# Mutating a minibinder against a Parcubacteria Nudix hydrolase domain

The surface this binder covers combines an exposed β-strand bearing aromatic side chains, a neighbouring helical patch and a positively charged stretch. It belongs to a Nudix hydrolase domain-containing protein from the Parcubacteria group, and the 64-residue binder meets it mainly with three strands.

Target sequence: MKTLCTIHAVAQREDGKILLLQRTDERDRPGKWNCVTGYIKEKEPAEEAVLRELQEETHLEGMLVKTADPYWFDLEGKLRMLIIASLVSVKGTDSLHIDERESRAFQWVALDDPMIQKIPSLKLCLKKLGMI

Starting binder: MKLEEVLEKLEKKGIYAEIMEEKVKINGKEYLEIDLYNEKKNKMKTVFVEEKKPEKLLKIAREL

All structures and binding outcomes here are computational predictions, not measurements. Each trial mutates the best binder so far, called the parent, and is compared with it.

## Trial 1: Glu18 to Phe

Glu18, in the binder's first strand, packs against target Lys32, Ile119 and Pro120 and forms a salt bridge with the lysine. The Phe variant probably binds worse, according to the model. It has no reliable pose, and a plausible cause is that a bulky, neutral ring cannot pair with the lysine's charge.

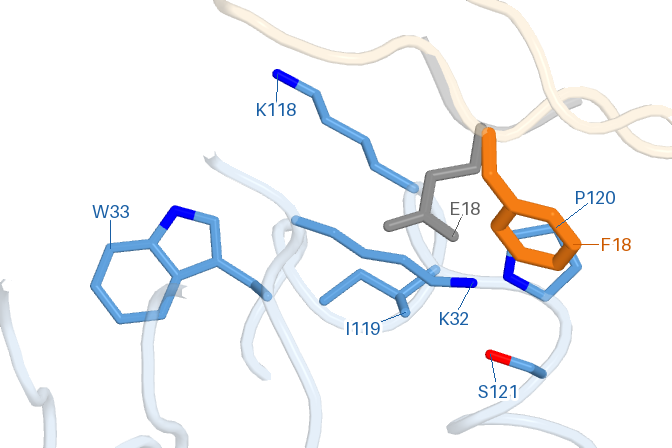
Glu18 to Phe overlaid on the parent's pose, with the old side chain gray, the new one orange and target residues, including Lys32, Ile119 and Pro120, blue. The close-ups each come from a single predicted structure, whose polar contacts are dashed; the discussion ignores those that don't recur across predictions.

## Trial 2: Asp35 to Ser

Asp35, in the second strand, forms salt bridges with target Arg29 and Lys32. The computation predicts about the same binding with Ser, and the parent stays.

Ser35 makes no steady contact, and the binder shifts. Glu18 leaves target Lys32 and hydrogen bonds to target Ser121, Glu33 loses its bridge to target Arg29, and Glu11 gains one to target Lys123. The new contacts may offset the losses.

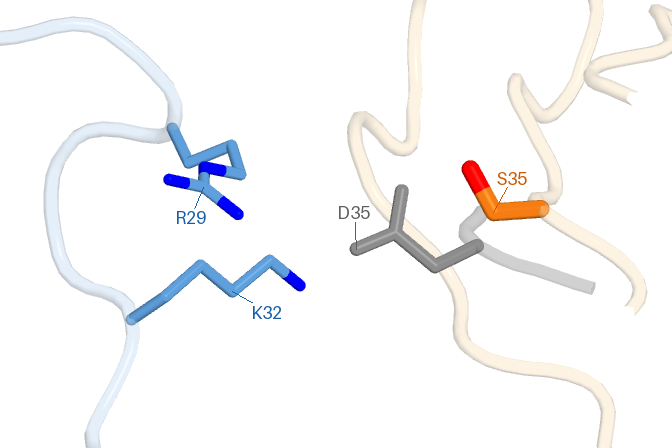
Asp35 to Ser beside target Arg29 and Lys32.

## Trial 3: Tyr37 to Asp

Tyr37, also in the second strand, rests on target Phe73, Pro120 and Ser121. In this model, Asp appears to leave the binder worse at binding. Its placement becomes uncertain, perhaps because a short, charged group cannot replace a ring against a largely nonpolar patch.

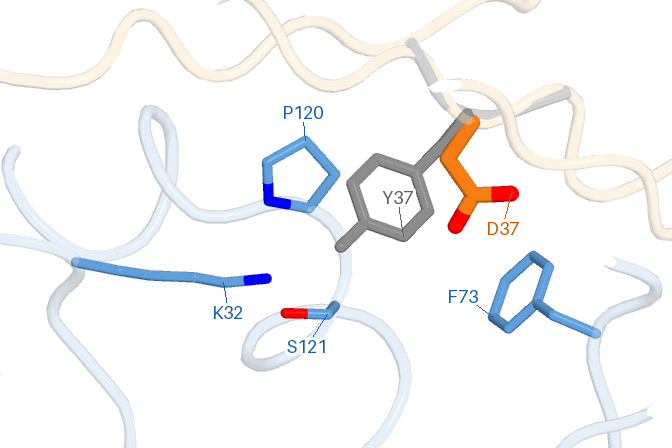
Tyr37 to Asp overlaid on the parent's pose, near target Phe73, Pro120 and Ser121.

## Trial 4: Lys43 to Leu

Lys43, in the third strand, only grazes target Phe73 and Asp74. Leu is expected to weaken the complex. No dependable pose emerges, and such light contacts do not explain the loss.

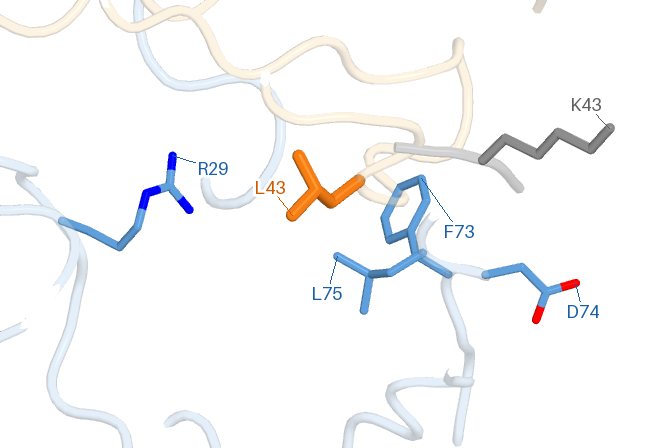
Lys43 to Leu overlaid on the parent's pose, near target Phe73, Asp74 and Leu75.

## Trial 5: Glu18 to Ile

Ile replaces the glutamate that pairs with target Lys32 and lies against target Ile119 and Pro120. Introducing it is predicted to lower binding. The model cannot place this variant with confidence. Two differently shaped hydrophobic residues have now fared poorly here, which suggests that the carboxylate matters.

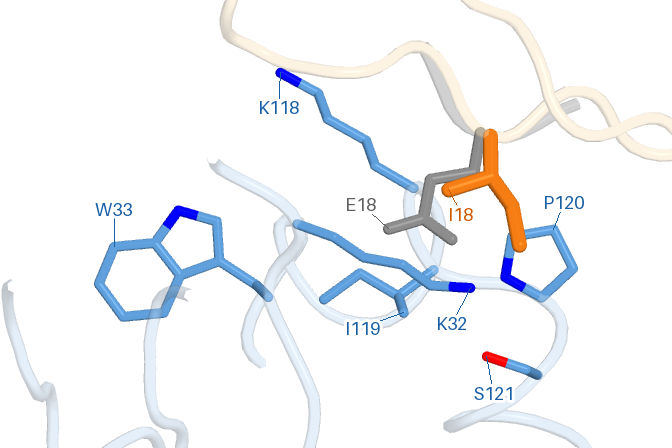
Glu18 to Ile overlaid on the parent's pose, near target Lys32, Ile119 and Pro120.

## Trial 6: Asn42 to Val

Asn42, in the third strand, packs on target Trp72 and makes a backbone-to-backbone hydrogen bond with target Asp74. With Val, the binder likely ranks below the parent in predicted binding. The pose is unresolved. Asn adopts backbone angles that β-branched Val resists, so the swap may disturb the pairing of strands.

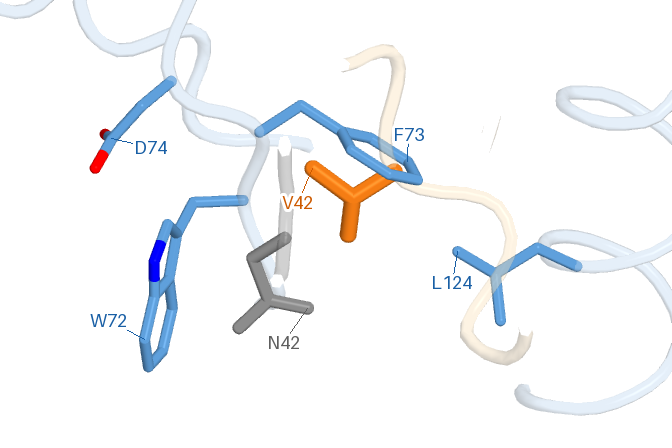
Asn42 to Val overlaid on the parent's pose, near target Trp72, Phe73 and Asp74.

## Trial 7: Lys43 to Arg

Arg keeps the positive charge of Lys43, which brushes target Phe73 and Asp74. The modelled variant probably binds worse. It has no trustworthy pose, so charge alone does not seem to be what this position needs.

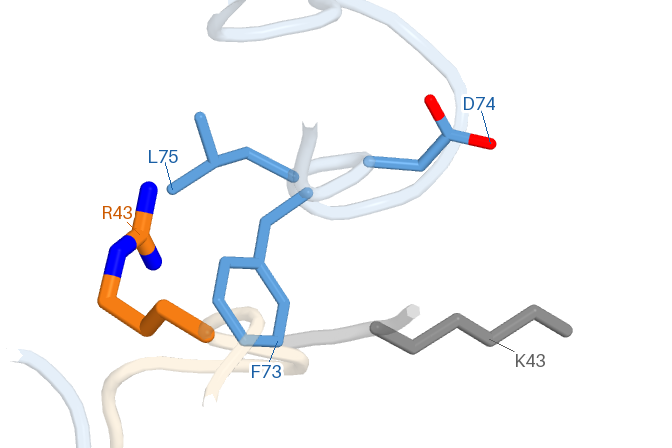
Lys43 to Arg overlaid on the parent's pose, near target Phe73, Asp74 and Leu75.

## Trial 8: Glu39 to Met

Glu39 sits in a binder loop, in marginal contact with target Leu124 and Lys127. The screen predicts that Met greatly strengthens binding, and this variant becomes the parent.

Met39 packs against target Phe73, Pro120 and Leu124. A flexible, nonpolar chain probably suits this cluster better than a carboxylate, which is costly to strip of water. Elsewhere, Glu21 gains a hydrogen bond to target Trp33, while Glu33 loses its bridge to target Arg29.

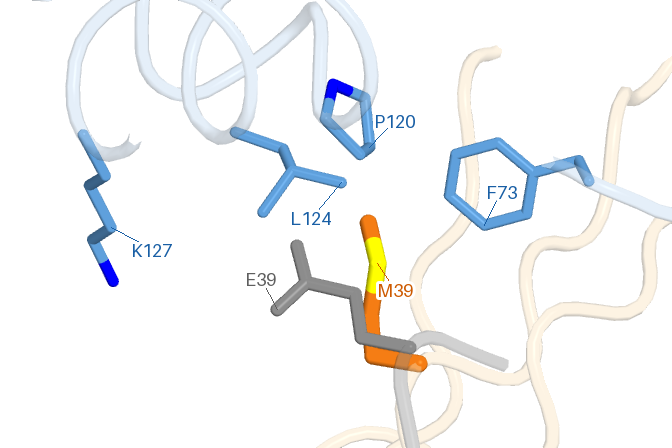
Glu39 to Met among target Phe73, Pro120, Leu124 and Lys127.

## Trial 9: Tyr16 to Phe, Glu18 to Asp and Glu21 to Arg

All three positions lie in the first strand. Tyr16 packs on target Pro120, Glu18 bridges to target Lys32, and Glu21 hydrogen bonds to target Gln22 and Trp33. In the model, the combination appears to leave the binder far worse at binding.

The pose is uncertain. Asp shortens the acid's reach and Arg reverses a charge near a basic surface, but no single mutation can be blamed.

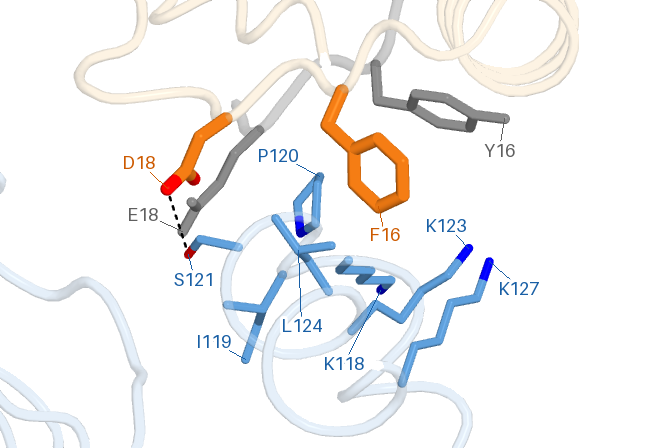
Glu18 to Asp and Tyr16 to Phe near target Ile119, Pro120 and Ser121.

## Trial 10: Glu21 to Gln

Gln preserves the shape of Glu21, the partner of target Gln22 and Trp33, while removing its charge. It is expected to weaken the complex greatly. No reliable placement results. Since Gln can also hydrogen bond, the contacts offer no clear explanation.

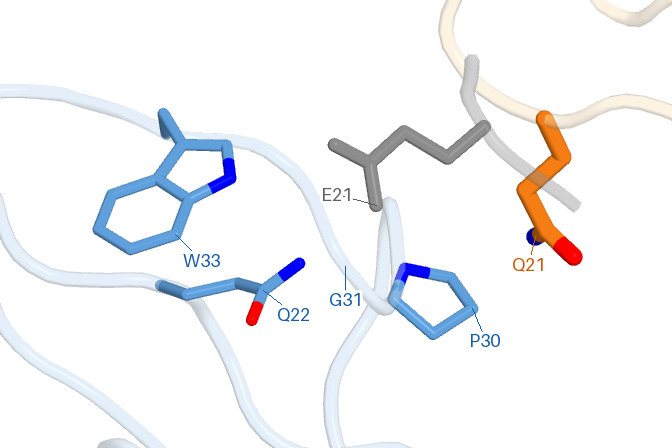
Glu21 to Gln overlaid on the parent's pose, near target Gln22 and Trp33.

## Trial 11: Lys43 to Tyr

Tyr puts an aromatic ring where Lys43 skims target Phe73 and Asp74. Introducing it is predicted to lower binding sharply. The pose is again unresolved, for reasons the lysine's slight contacts do not reveal.

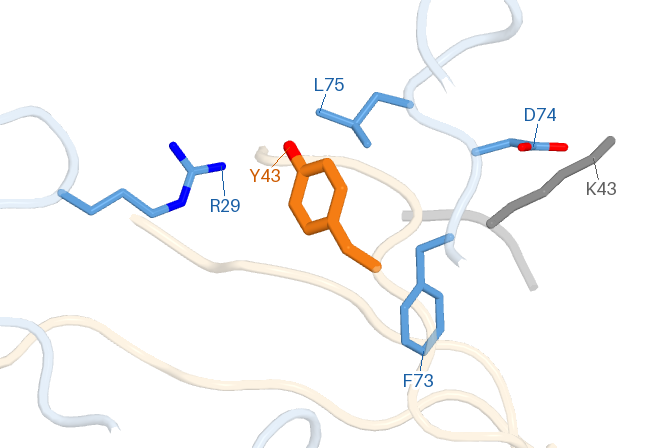
Lys43 to Tyr overlaid on the parent's pose, near target Phe73, Asp74 and Leu75.

## Trial 12: Tyr16 to Ile

Tyr16 lays its ring against target Pro120. With Ile, the binder likely ranks above the parent in predicted binding, and the mutation is carried forward with Met39.

Ile16 still packs on the proline. Glu18 gains hydrogen bonds to the side chain and backbone of target Ser121, and the backbone of Ile19 gains one to target Lys32. Meanwhile, Glu21 loses its bonds to target Gln22 and Trp33, and Glu22 loses a salt bridge to target Arg104. The smaller, strand-favoring residue may let this strand settle more snugly.

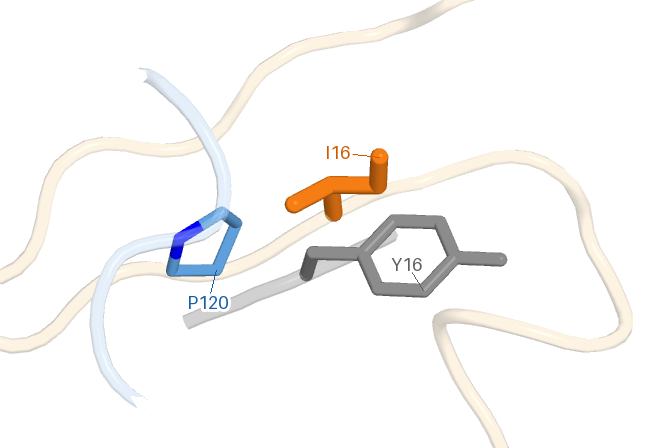
Tyr16 to Ile beside target Pro120.

## Trial 13: Met44 to Val

Met44, in the third strand, packs on target Phe73, Leu75 and Met81, and its backbone hydrogen bonds to that of target Asp74. The Val variant probably binds far worse in the model. Its pose is unreliable. Val is nonpolar too, but may be too short to fill this space.

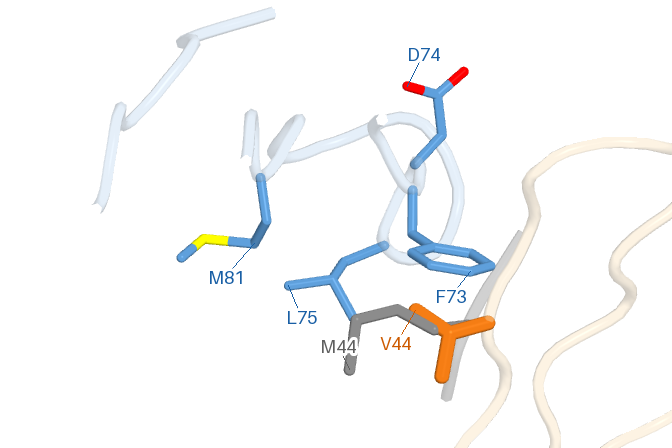
Met44 to Val near target Phe73, Leu75 and Met81.

## Trial 14: Lys43 to His

His is shorter than Lys43 and mostly neutral, at a position that hardly meets target Phe73 and Asp74. The computation predicts much weaker binding, with no settled pose. Aliphatic, basic and aromatic replacements have all lost ground, so the lysine may serve a role that its target contacts do not show.

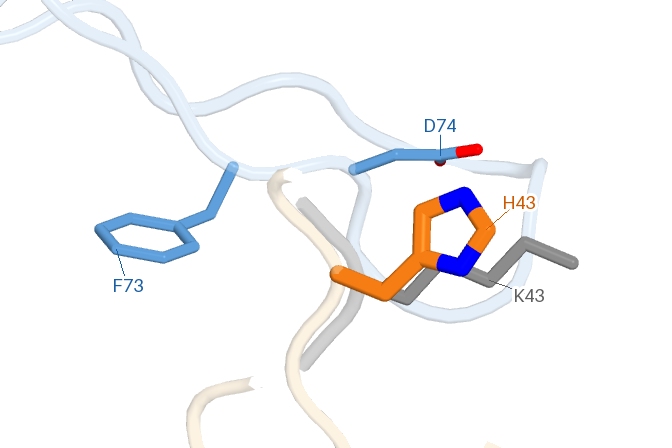
Lys43 to His near target Phe73 and Asp74.

## Trial 15: Ile19 to Val, Glu21 to Gln and Glu33 to Asp

In the current parent, the backbone of Ile19 hydrogen bonds to target Lys32, and Glu21 packs on target Pro30. Glu33, in the second strand, again forms a salt bridge with target Arg29 and also packs against it. In this model, the trio appears to leave the binder better at binding, and it becomes the parent.

Val19 keeps the backbone bond, Gln21 packs on target Arg29, and Asp33 retains the salt bridge. The fit around the arginine may improve, though no one mutation can take the credit. Gln21 alone was strongly disfavored in an earlier parent, so its effect seems to depend on context.

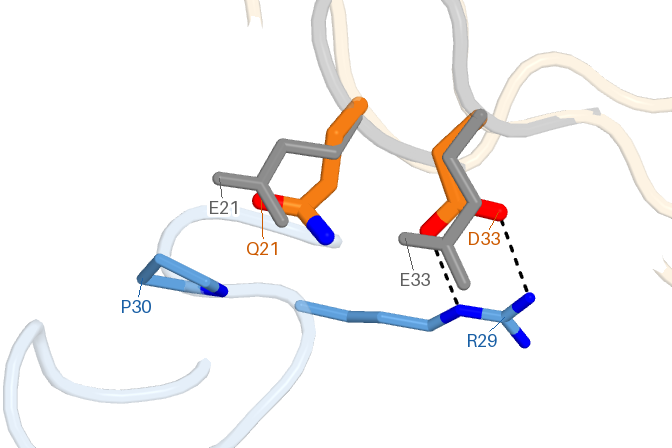
Glu21 to Gln and Glu33 to Asp near target Arg29 and Pro30.

## Trial 16: Asn42 to Val

Asn42 now hydrogen bonds to the backbone of target Trp72, besides packing on that residue and pairing with target Asp74. Val is expected to weaken the complex greatly. The model finds no convincing pose. As before, branching may strain the backbone, and Val also lacks a side chain that can hydrogen bond.

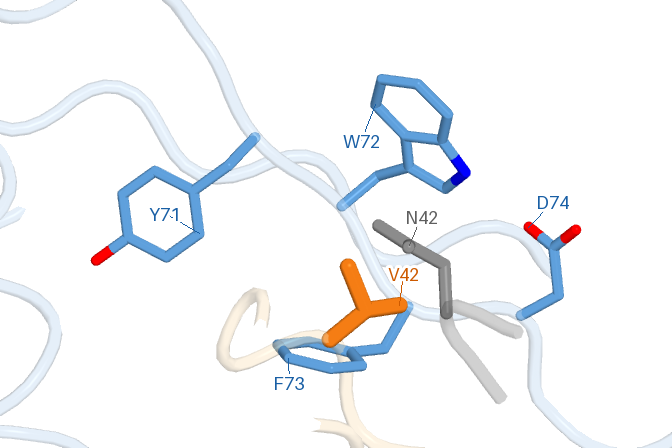
Asn42 to Val overlaid on the parent's pose, near target Trp72, Phe73 and Asp74.

## Trial 17: Met20 to Lys

Met20, in the first strand, packs against target Arg29 and Lys32. Introducing Lys is predicted to lower binding steeply. The placement is uncertain, plausibly because the new positive charge repels both neighbours, whereas neutral Met can lie along their hydrocarbon stems.

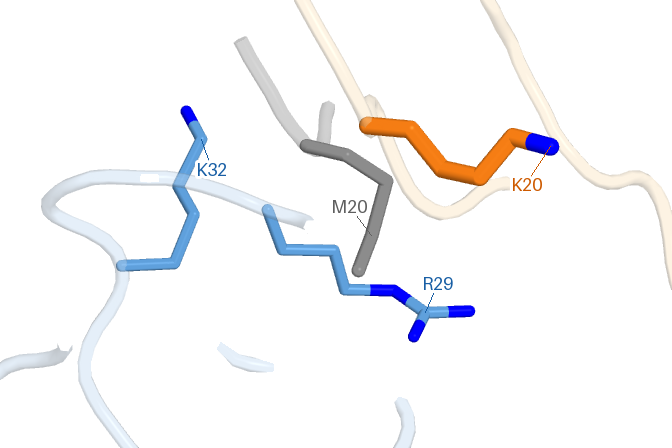
Met20 to Lys beside target Arg29 and Lys32.

## Trial 18: Met44 to Glu

Glu has a similar reach to Met44, which nestles among target Phe73, Leu75 and Met81. With it, the binder likely ranks far below the parent in predicted binding. No firm pose emerges. Together with the Val result, this suggests that the site needs both length and nonpolar character.

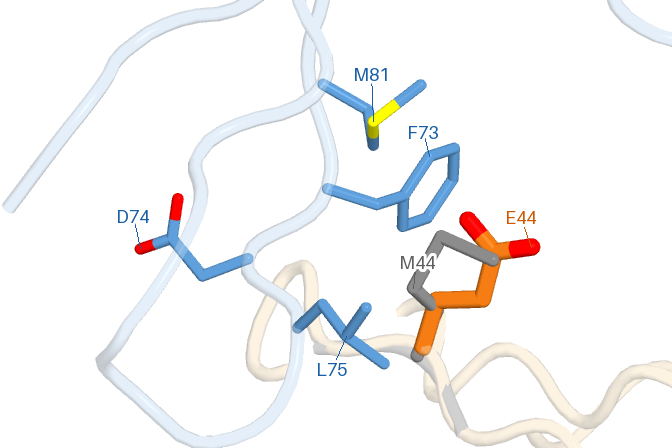
Met44 to Glu overlaid on the parent's pose, near target Phe73, Leu75 and Met81.

## What this target wants from a binder

The best design comes from trial 15 and carries Ile16, Val19, Gln21, Asp33 and Met39. It is predicted to bind far better than the starting binder, with a confidently modelled interface.

Final binder: MKLEEVLEKLEKKGIIAEVMQEKVKINGKEYLDIDLYNMKKNKMKTVFVEEKKPEKLLKIAREL

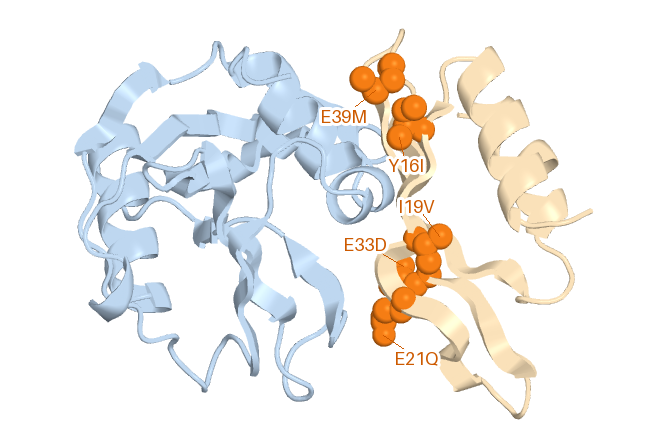
The final complex, with the target pale blue, the binder pale orange and side chains that differ from the start shown as orange spheres.

The predictions favor nonpolar coverage around target Phe73. Binder Tyr37 supplies a ring, Met39 also reaches target Leu124, and Met44 extends to target Leu75 and Met81. Nearby, compact Ile16 is preferred over Tyr against target Pro120. Along the target's exposed strand, binder Asn42 and Met44 pair with the backbone of Asp74, and the asparagine also holds target Trp72.

At the basic stretch, the predictions favor acids and neutral packing. Binder Glu18 engages target Lys32 and Ser121, while Asp33 and Asp35 pair with target Arg29, although Ser was tolerated at position 35 in the starting binder. Met20 and Gln21 lie against the same arginine, and the backbone of Val19 bonds to target Lys32.

The models disfavor hydrophobic residues at binder position 18, a positive charge at 20, acids at 37, 39 or 44, and Val at 42 or 44. They also favor keeping Lys43, however little of the target it touches.